A helical surface that mixes charged side chains with small nonpolar patches poses two problems for a binder: polar groups need partners to replace the water they lose, and the patches need close cover without crowding. The site here, on an antibiotic biosynthesis monooxygenase from Pseudomonadota, is such a surface, and the binder is a nanobody. All structures and effects on binding are model predictions, untested by any assay.

Target sequence: MTTPIKIVAILTARSGKAEALRDLLDSMLAPSRAEPGNLRYDLWTDEAEPERFVLDELYENAEAVAAHRASSHFQTYLAAINDLAERSAFTLRPLGVA

Starting nanobody: EVQLVESGGGVVQPGGSLRLSCAASGFTFSRYSMSWVRQAPGKGPEWVSSIGKSGGYTYYADSVKGRFTISRDNSKNTLYLQMNSLRPEDTALYYCARESRGGRKGLEKSSQGTLVTVSS

Predicted complex (target, then binder):
């Protein structure tokens, strides 16, 4: 049995950057979902603040997270994200997960 | 209704090249990231490449990196895949797909694809 790892990332677009941020985040969906250890990679927007986005990610285990972070698509994202958004990301372990 | 129509497939020898096209209609093409997916006989779908809506972000599966180039022309509502240095393992049905919207269902595909056969 392996322990799943959840990542929640909150990305608030910098002034004038919302369309570019959306483009980057949309482009990440297919490559991230194609990773063997990825169980979920979903993009949400805040209903009250449409320029705030949330990535809801789930991985089989820590090795899958490491593979995601080593991927070329993650490196492209990492190189661009801080110019586009204020970013908070949380790597989470299960406490009471169904 | 969303329509994606692929063309450009065929039979080629190893080392050959093909250029696939995907004509899009029924949605605002320029507002979506697009992908190529392939399905080899007896196997499940395999993601090949993706491109962001402006064309500025491109991504490739490791198996095709350096050999395939994804591109788009938003004025023509068309997605492309240039495939060079083709190998027998590239033999598959290739189809284009739009990123899911709202539904969280993964990639949407709405076409029969175009067959690429690489054989010596």
């Amino acid at each position: 049995m392996t322990t799943p790892i959840k990542i929640v990332a909150i990305l608030t677009a910098r002034s004038g950057k919302a369309e570019a941020l959306r483009d980057l985040l949309d482009s990440m969906l297919a490559p991230s979902r194609a990773e063997p250890g990825n169980l979920r990679y979903d993009l949400w927007t805040d209903e009250a603040e449409p320029e705030r986005f949330v990535l809801d990610e789930l991985y089989e285990n820590a090795e899958a997270v490491a593979a995601h972070r080593a991927s070329s698509h993650f490196q492209t994202y990492l190189a661009a994200i801080n110019d586009l958004a204020e970013r908070s990301a949380f790597t989470l372990r299960p406490l009471g997960v169904a | 209704e969303v329509q994606l129509v692929e063309s450009g497939g065929g039979v080629v020898q190893p080392g050959g090249s093909l250029r696939l096209s995907c004509a899009a209609s029924g949605f605002t093409f320029s507002r979506y990231s697009m992908s190529w997916v392939r399905q080899a006989p007896g196997k499940g779908p395999e993601w090949v490449s993706s491109i962001g809506k402006s064309g500025g972000y491109t991504y490739y599966a490791d198996s095709v990196k350096g050999r395939f180039t994804i591109s788009r022309d938003n004025s023509k509502n068309t997605l492309y895949l240039q495939m060079n240095s083709l190998r027998p393992e590239d033999t598959a049905l290739y189809y284009c797909a739009r990123e899911s919207r709202g539904g969280r269902k993964g990639l949407e595909k709405s076409s029969q694809g175009t067959l690429v056969t690489v054989s010596s």

Numbering is sequential along each chain and follows no antibody scheme. Each trial is made from, and compared with, the best design so far, called the reference.

## Trial 1: G56V

With G56V, computed binding goes up sharply. Binder Gly56 has no stable contact, and valine only grazes target Asp23, so the contacts do not explain so large a gain. Valine may restrict a flexible loop to a useful shape. This variant becomes the reference.

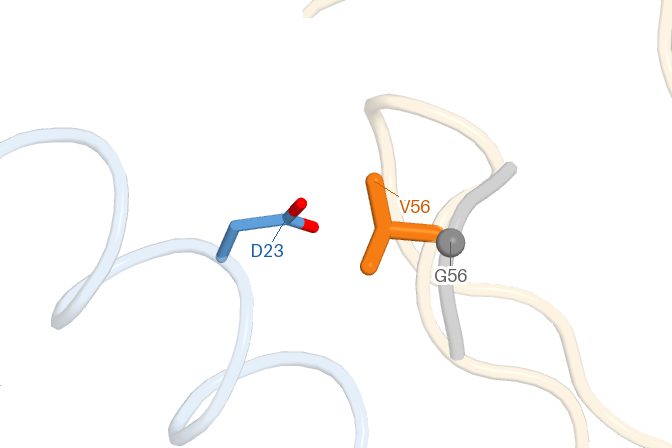
G56V beside target Asp23, with the old side chain in gray, the new one in orange and target residues in blue. Each close-up shows one of several predicted models, with close polar atoms joined by dashes; the description keeps to bonds found in a majority of the models.

## Trial 2: Y57S

Y57S underperforms badly in silico. The binder's Tyr57 lies against target Asp23, Leu24 and Thr76, whereas the serine variant cannot be placed reliably on the target. Serine is probably too small to cover the surface beneath the ring. The reference keeps tyrosine.

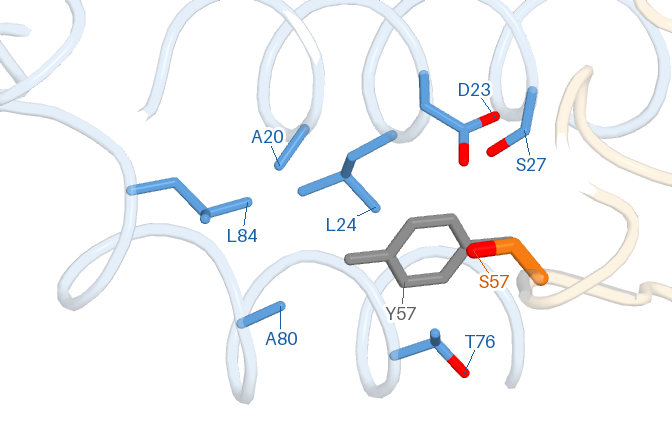
Y57S overlaid on the reference pose, with target residues including Asp23, Leu24 and Thr76.

## Trial 3: S50I

The replacement S50I is expected to hurt greatly and is not kept. Binder Ser50 sits just within reach of target Ala30 and Pro31; with isoleucine, the modelled complex becomes uncertain. A larger, branched side chain may not fit so near the helix.

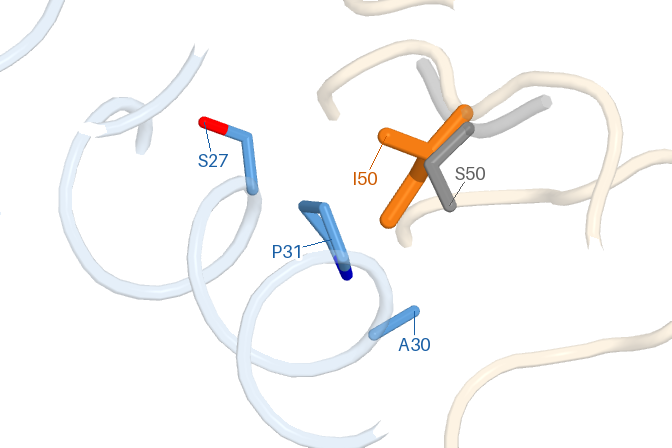
S50I with target Ser27, Ala30 and Pro31.

## Trial 4: K53S and Y59I

Together, K53S and Y59I send computed binding far down. In the reference, Lys53 forms a salt bridge with target Glu19 and contacts Asp23, while binder Tyr59 hydrogen-bonds to target Ser27 and rests against Met28, Pro31, His73 and Thr76. The variant has no dependable pose. Losing tyrosine's ring and hydroxyl is a plausible cause, but the two effects are not separated. Neither replacement is kept.

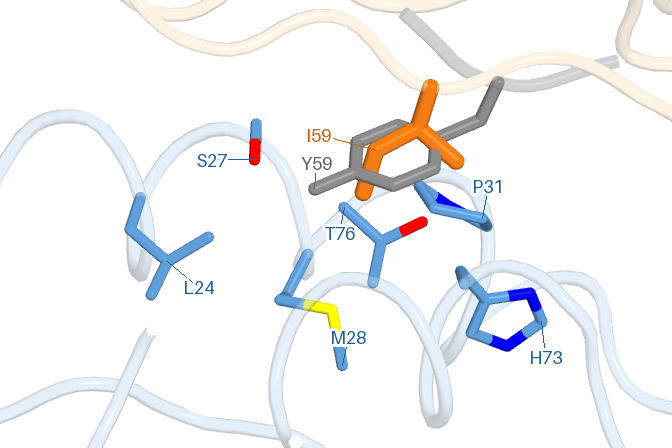
Y59I among target residues including Ser27, Pro31, His73 and Thr76.

## Trial 5: S33R and L107I

The variant with S33R and L107I falls far below the reference in silico and is dropped. Binder Ser33 hydrogen-bonds to the backbone of target Ser27, and binder Leu107 covers target Ala30. After the replacements, no convincing complex emerges. Arginine may be too long for so close an approach, though isoleucine's different branching could also matter.

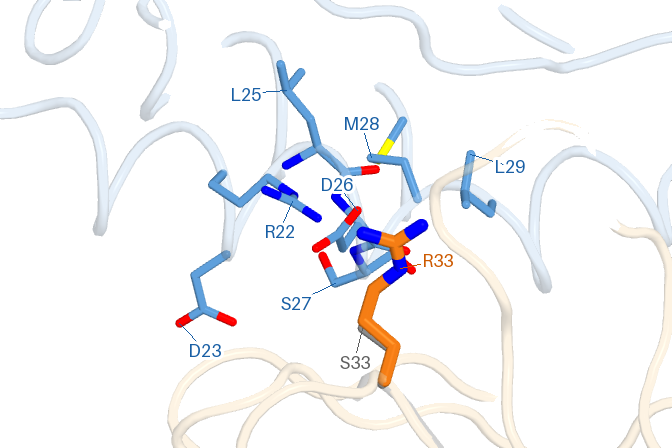
S33R superimposed on the reference pose, with target residues including Asp26 and Ser27.

## Trial 6: S54Y

Computed binding drops steeply with S54Y. Binder Ser54 hydrogen-bonds to target Asp23 through both backbone and side chain, while the tyrosine variant's placement is unresolved. Tyrosine also has a hydroxyl, but probably holds it too far out to meet the same carboxylate. Serine stays.

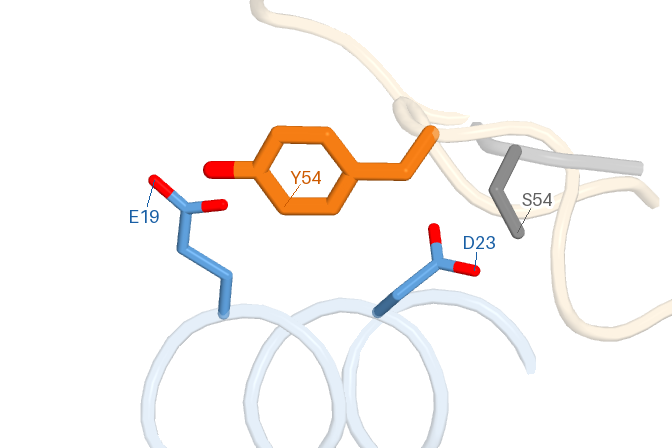
S54Y near target Glu19 and Asp23.

## Trial 7: V56A and R101W

Combining V56A with R101W is expected to hurt, so the reference stands. Alanine at binder position 56 grazes target Asp23, as valine does. Binder Arg101 pairs with target Asp26 while lying near the like-charged Arg22; tryptophan merely brushes that arginine. The lost salt bridge may outweigh any relief from repulsion, although trimming the valine may contribute.

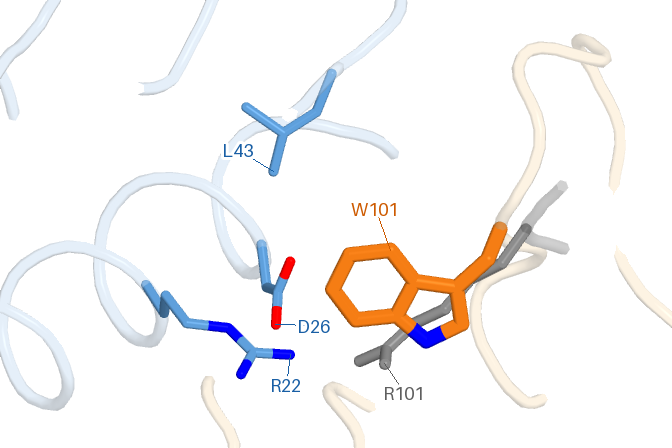
R101W with target Arg22, Asp26 and Leu43.

## Trial 8: G52K and R101H

G52K plus R101H underperforms by a wide margin in silico and is set aside. Binder Gly52 lies lightly against target Asp23 and Ser27, and binder Arg101 pairs with target Asp26. The variant yields no trustworthy pose. Lysine could crowd the helix, and the shorter, mostly neutral histidine is a poor substitute in a salt bridge.

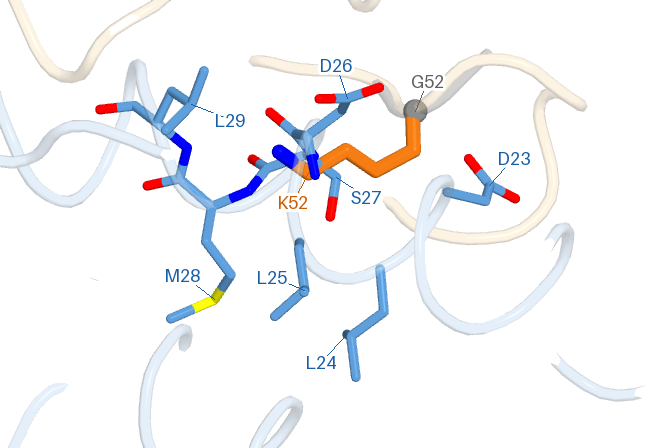
G52K overlaid on the reference pose, along the target helix from Asp23 to Leu29.

## Trial 9: K53G and G103S

Computed binding goes up with K53G and G103S. Binder position 53 gives up its salt bridge to target Glu19 and its packing against Asp23, but keeps its backbone hydrogen bond to that aspartate. Binder Ser103 brushes target Trp44, where glycine had no lasting contact. Elsewhere, binder Ser33 gains hydrogen bonds and packing with target Asp26, suggesting a closer seating that neither replacement can claim alone. Both enter the reference.

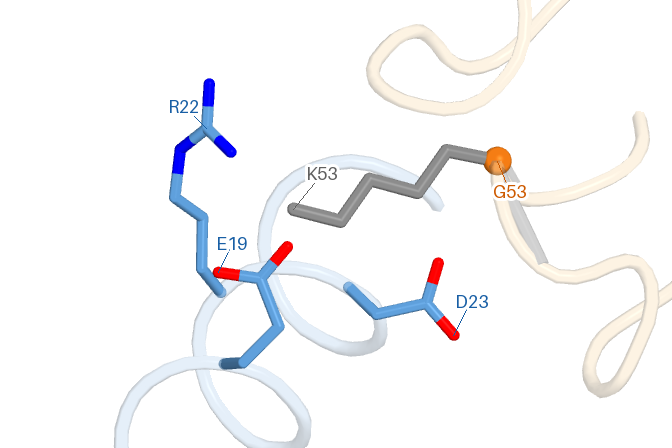
K53G beside target Glu19, Arg22 and Asp23.

## Trial 10: Y57T and E99W

Y57T with E99W is expected to hurt severely, and neither is retained. Binder Tyr57 covers the patch around target Leu24, while binder Glu99 lies along target Leu29 and Ala30 and forms a salt bridge with Arg33. The variant cannot be positioned with confidence. Loss of either the ring or the charge could be responsible.

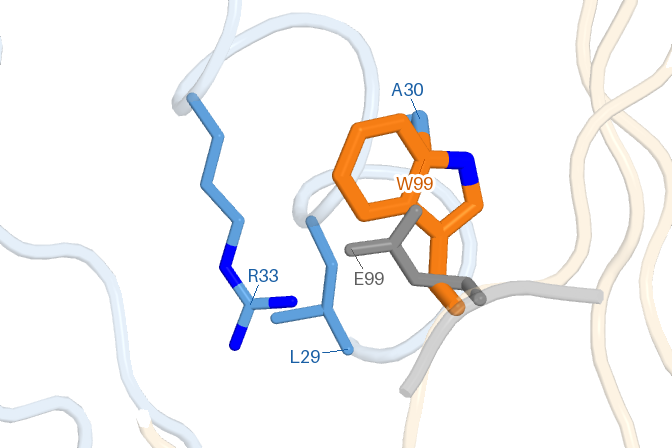
E99W with target Leu29, Ala30 and Arg33.

## Trial 11: R104Y

R104Y leaves computed binding about level. Binder Arg104 only skims target Arg33 and Asp42, and tyrosine makes no persistent contact. The backbone hydrogen bond from binder Ser100 to target Arg33 also disappears, at little apparent cost. The reference is unchanged.

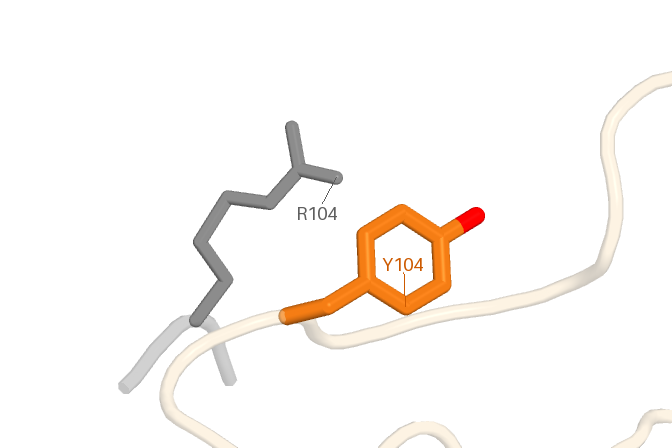
R104Y, with no target residue near enough to be drawn.

## Trial 12: S33H and R101H

A large fall in computed binding follows S33H and R101H, so both are discarded. In the reference, binder Ser33 hydrogen-bonds to target Asp26 and Ser27, and binder Arg101 also engages that aspartate. With the histidines, no reliable arrangement is found. Added bulk at position 33 and lost charge at 101 may each disturb this polar cluster.

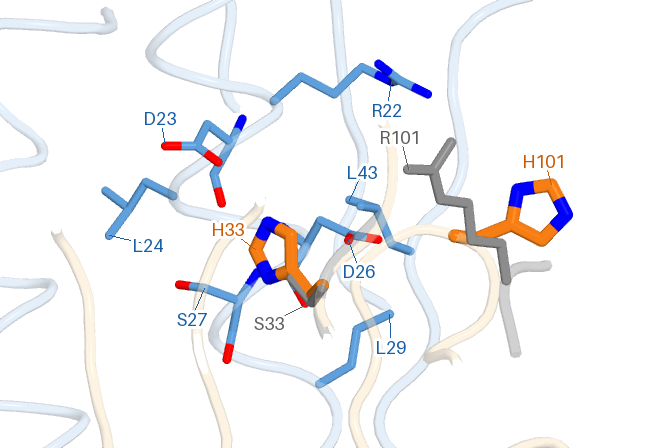
S33H and R101H superimposed on the reference pose, with target residues including Arg22, Asp26 and Ser27.

## Trial 13: S50A and E99R

The pair S50A and E99R strongly underperforms in silico and is not adopted. Binder Ala50 keeps serine's light contact with target Ala30 and Pro31. Binder Arg99 still lies against target Arg33, but like charges now meet where glutamate made a salt bridge. Binder Ser100 and Arg101 lose their bonds to target Arg33 and Asp26, respectively, although binder Lys105 gains one to the Arg33 backbone. Charge reversal is the likelier cause, though it is not tested alone.

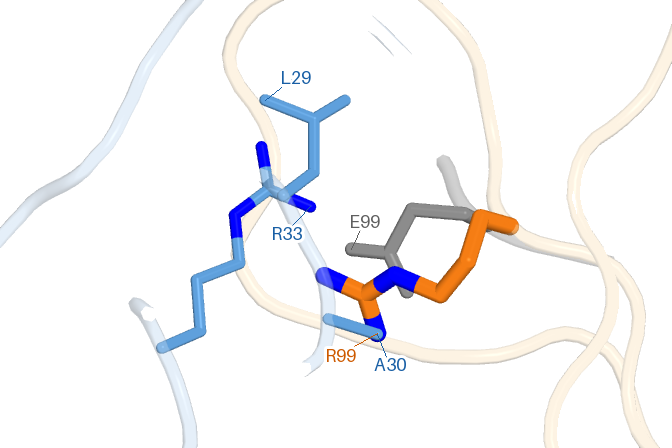
E99R facing target Leu29, Ala30 and Arg33.

## Trial 14: K105T

K105T is expected to make little difference. Binder Lys105 has no regular partner, and threonine just reaches target Arg33. Binder Arg104 gains hydrogen bonds to the backbone of target Asn38 and Leu39, a reminder that added contacts need not improve a prediction. The reference keeps lysine.

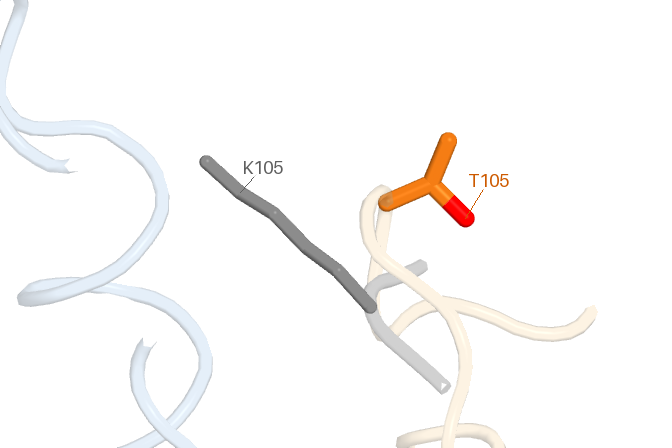
K105T with the reference binder overlaid on the variant's pose and no target residue close enough to show.

## Trial 15: S35Y and S103K

With S35Y and S103K, computed binding goes down, and the reference holds. Binder Tyr35 packs against target Ala30, which serine only grazes, and binder Glu99 gains a hydrogen bond to that alanine's backbone. Binder Lys103 loses serine's faint contact with target Trp44. These contacts do not clearly account for the decline.

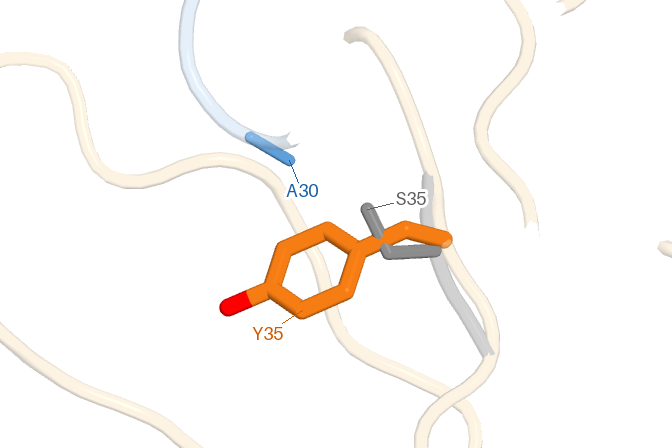
S35Y next to target Ala30.

## Trial 16: Y57K and R104H

Y57K and R104H together are expected to hurt substantially and are left out. Binder Tyr57 covers target Asp23, Leu24 and Thr76, whereas binder Arg104 is peripheral. The variant's pose is too uncertain to read. Flexible, charged lysine is probably a poor stand-in for the ring, in line with the other trials that remove it.

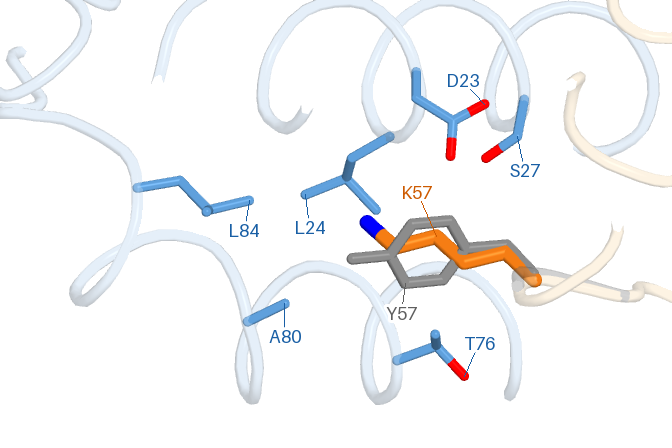
Y57K laid over the reference pose, with target residues including Asp23, Leu24 and Thr76.

## Trial 17: G52S and R104Y

G52S with R104Y outperforms the reference in silico, and both are carried forward. Binder Ser52 hydrogen-bonds to target Asp23, which glycine only brushes. Binder Tyr104 again lacks arginine's light contacts, while binder Tyr57 stops packing against target Asp23 and binder Ser100 loses its bond to target Arg33. Since R104Y alone is neutral on the same reference, the gain probably comes from the serine.

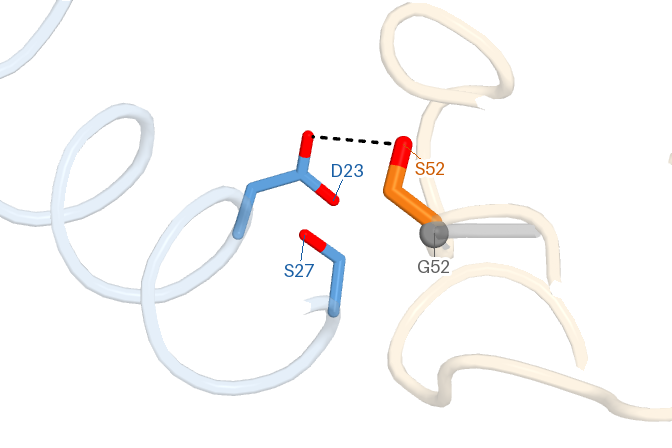
G52S with target Asp23 and Ser27.

## The resulting design

The best design overall carries G52S, K53G, G56V, G103S and R104Y, and it far outperforms the starting nanobody in silico, with a confidently predicted interface.

Final nanobody: EVQLVESGGGVVQPGGSLRLSCAASGFTFSRYSMSWVRQAPGKGPEWVSSISGSGVYTYYADSVKGRFTISRDNSKNTLYLQMNSLRPEDTALYYCARESRGSYKGLEKSSQGTLVTVSS

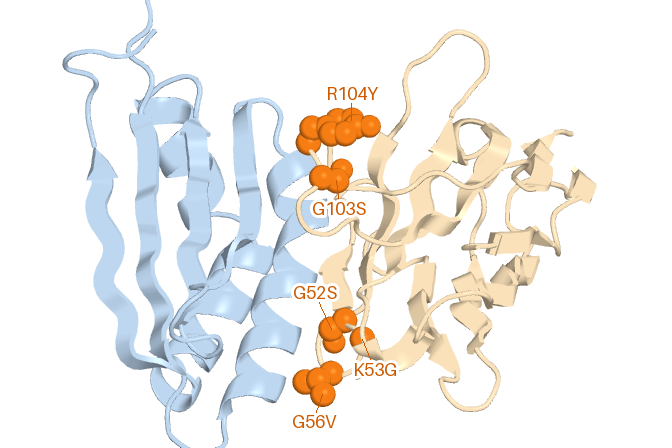
The whole final complex, with the target in pale blue, the binder in pale orange and side chains that differ from the start as orange spheres.

The predictions favor small residues where the binder meets the target's helix most closely. Binder Ser52, Ser54 and the Gly53 backbone hydrogen-bond to target Asp23, and binder Ser33 does the same for target Asp26 and Ser27. Nearby, valine is preferred to glycine at binder position 56, perhaps for loop shape.

They also favor aromatic cover for the nonpolar patches: binder Tyr57 over target Leu24, Thr76 and Ala80, and binder Tyr59 over target Pro31, His73 and Thr76, with a hydrogen bond to Ser27. An acidic residue at binder position 99 suits target Arg33. Binder Arg31, Trp47 and Lys65 meet target Glu19, Pro31 and Ser72, respectively, but are never varied. Arginine remains the cautious choice at binder position 101, although it is only replaced alongside other changes and its salt bridge is absent from the final model.

The changes to avoid, on these predictions, are bulky side chains at binder positions 33, 50, 52 and 54, loss of the rings at 57 and 59, and positive charge at 99. The evidence is firmest at positions 50, 54 and 57, where single replacements isolate the effect.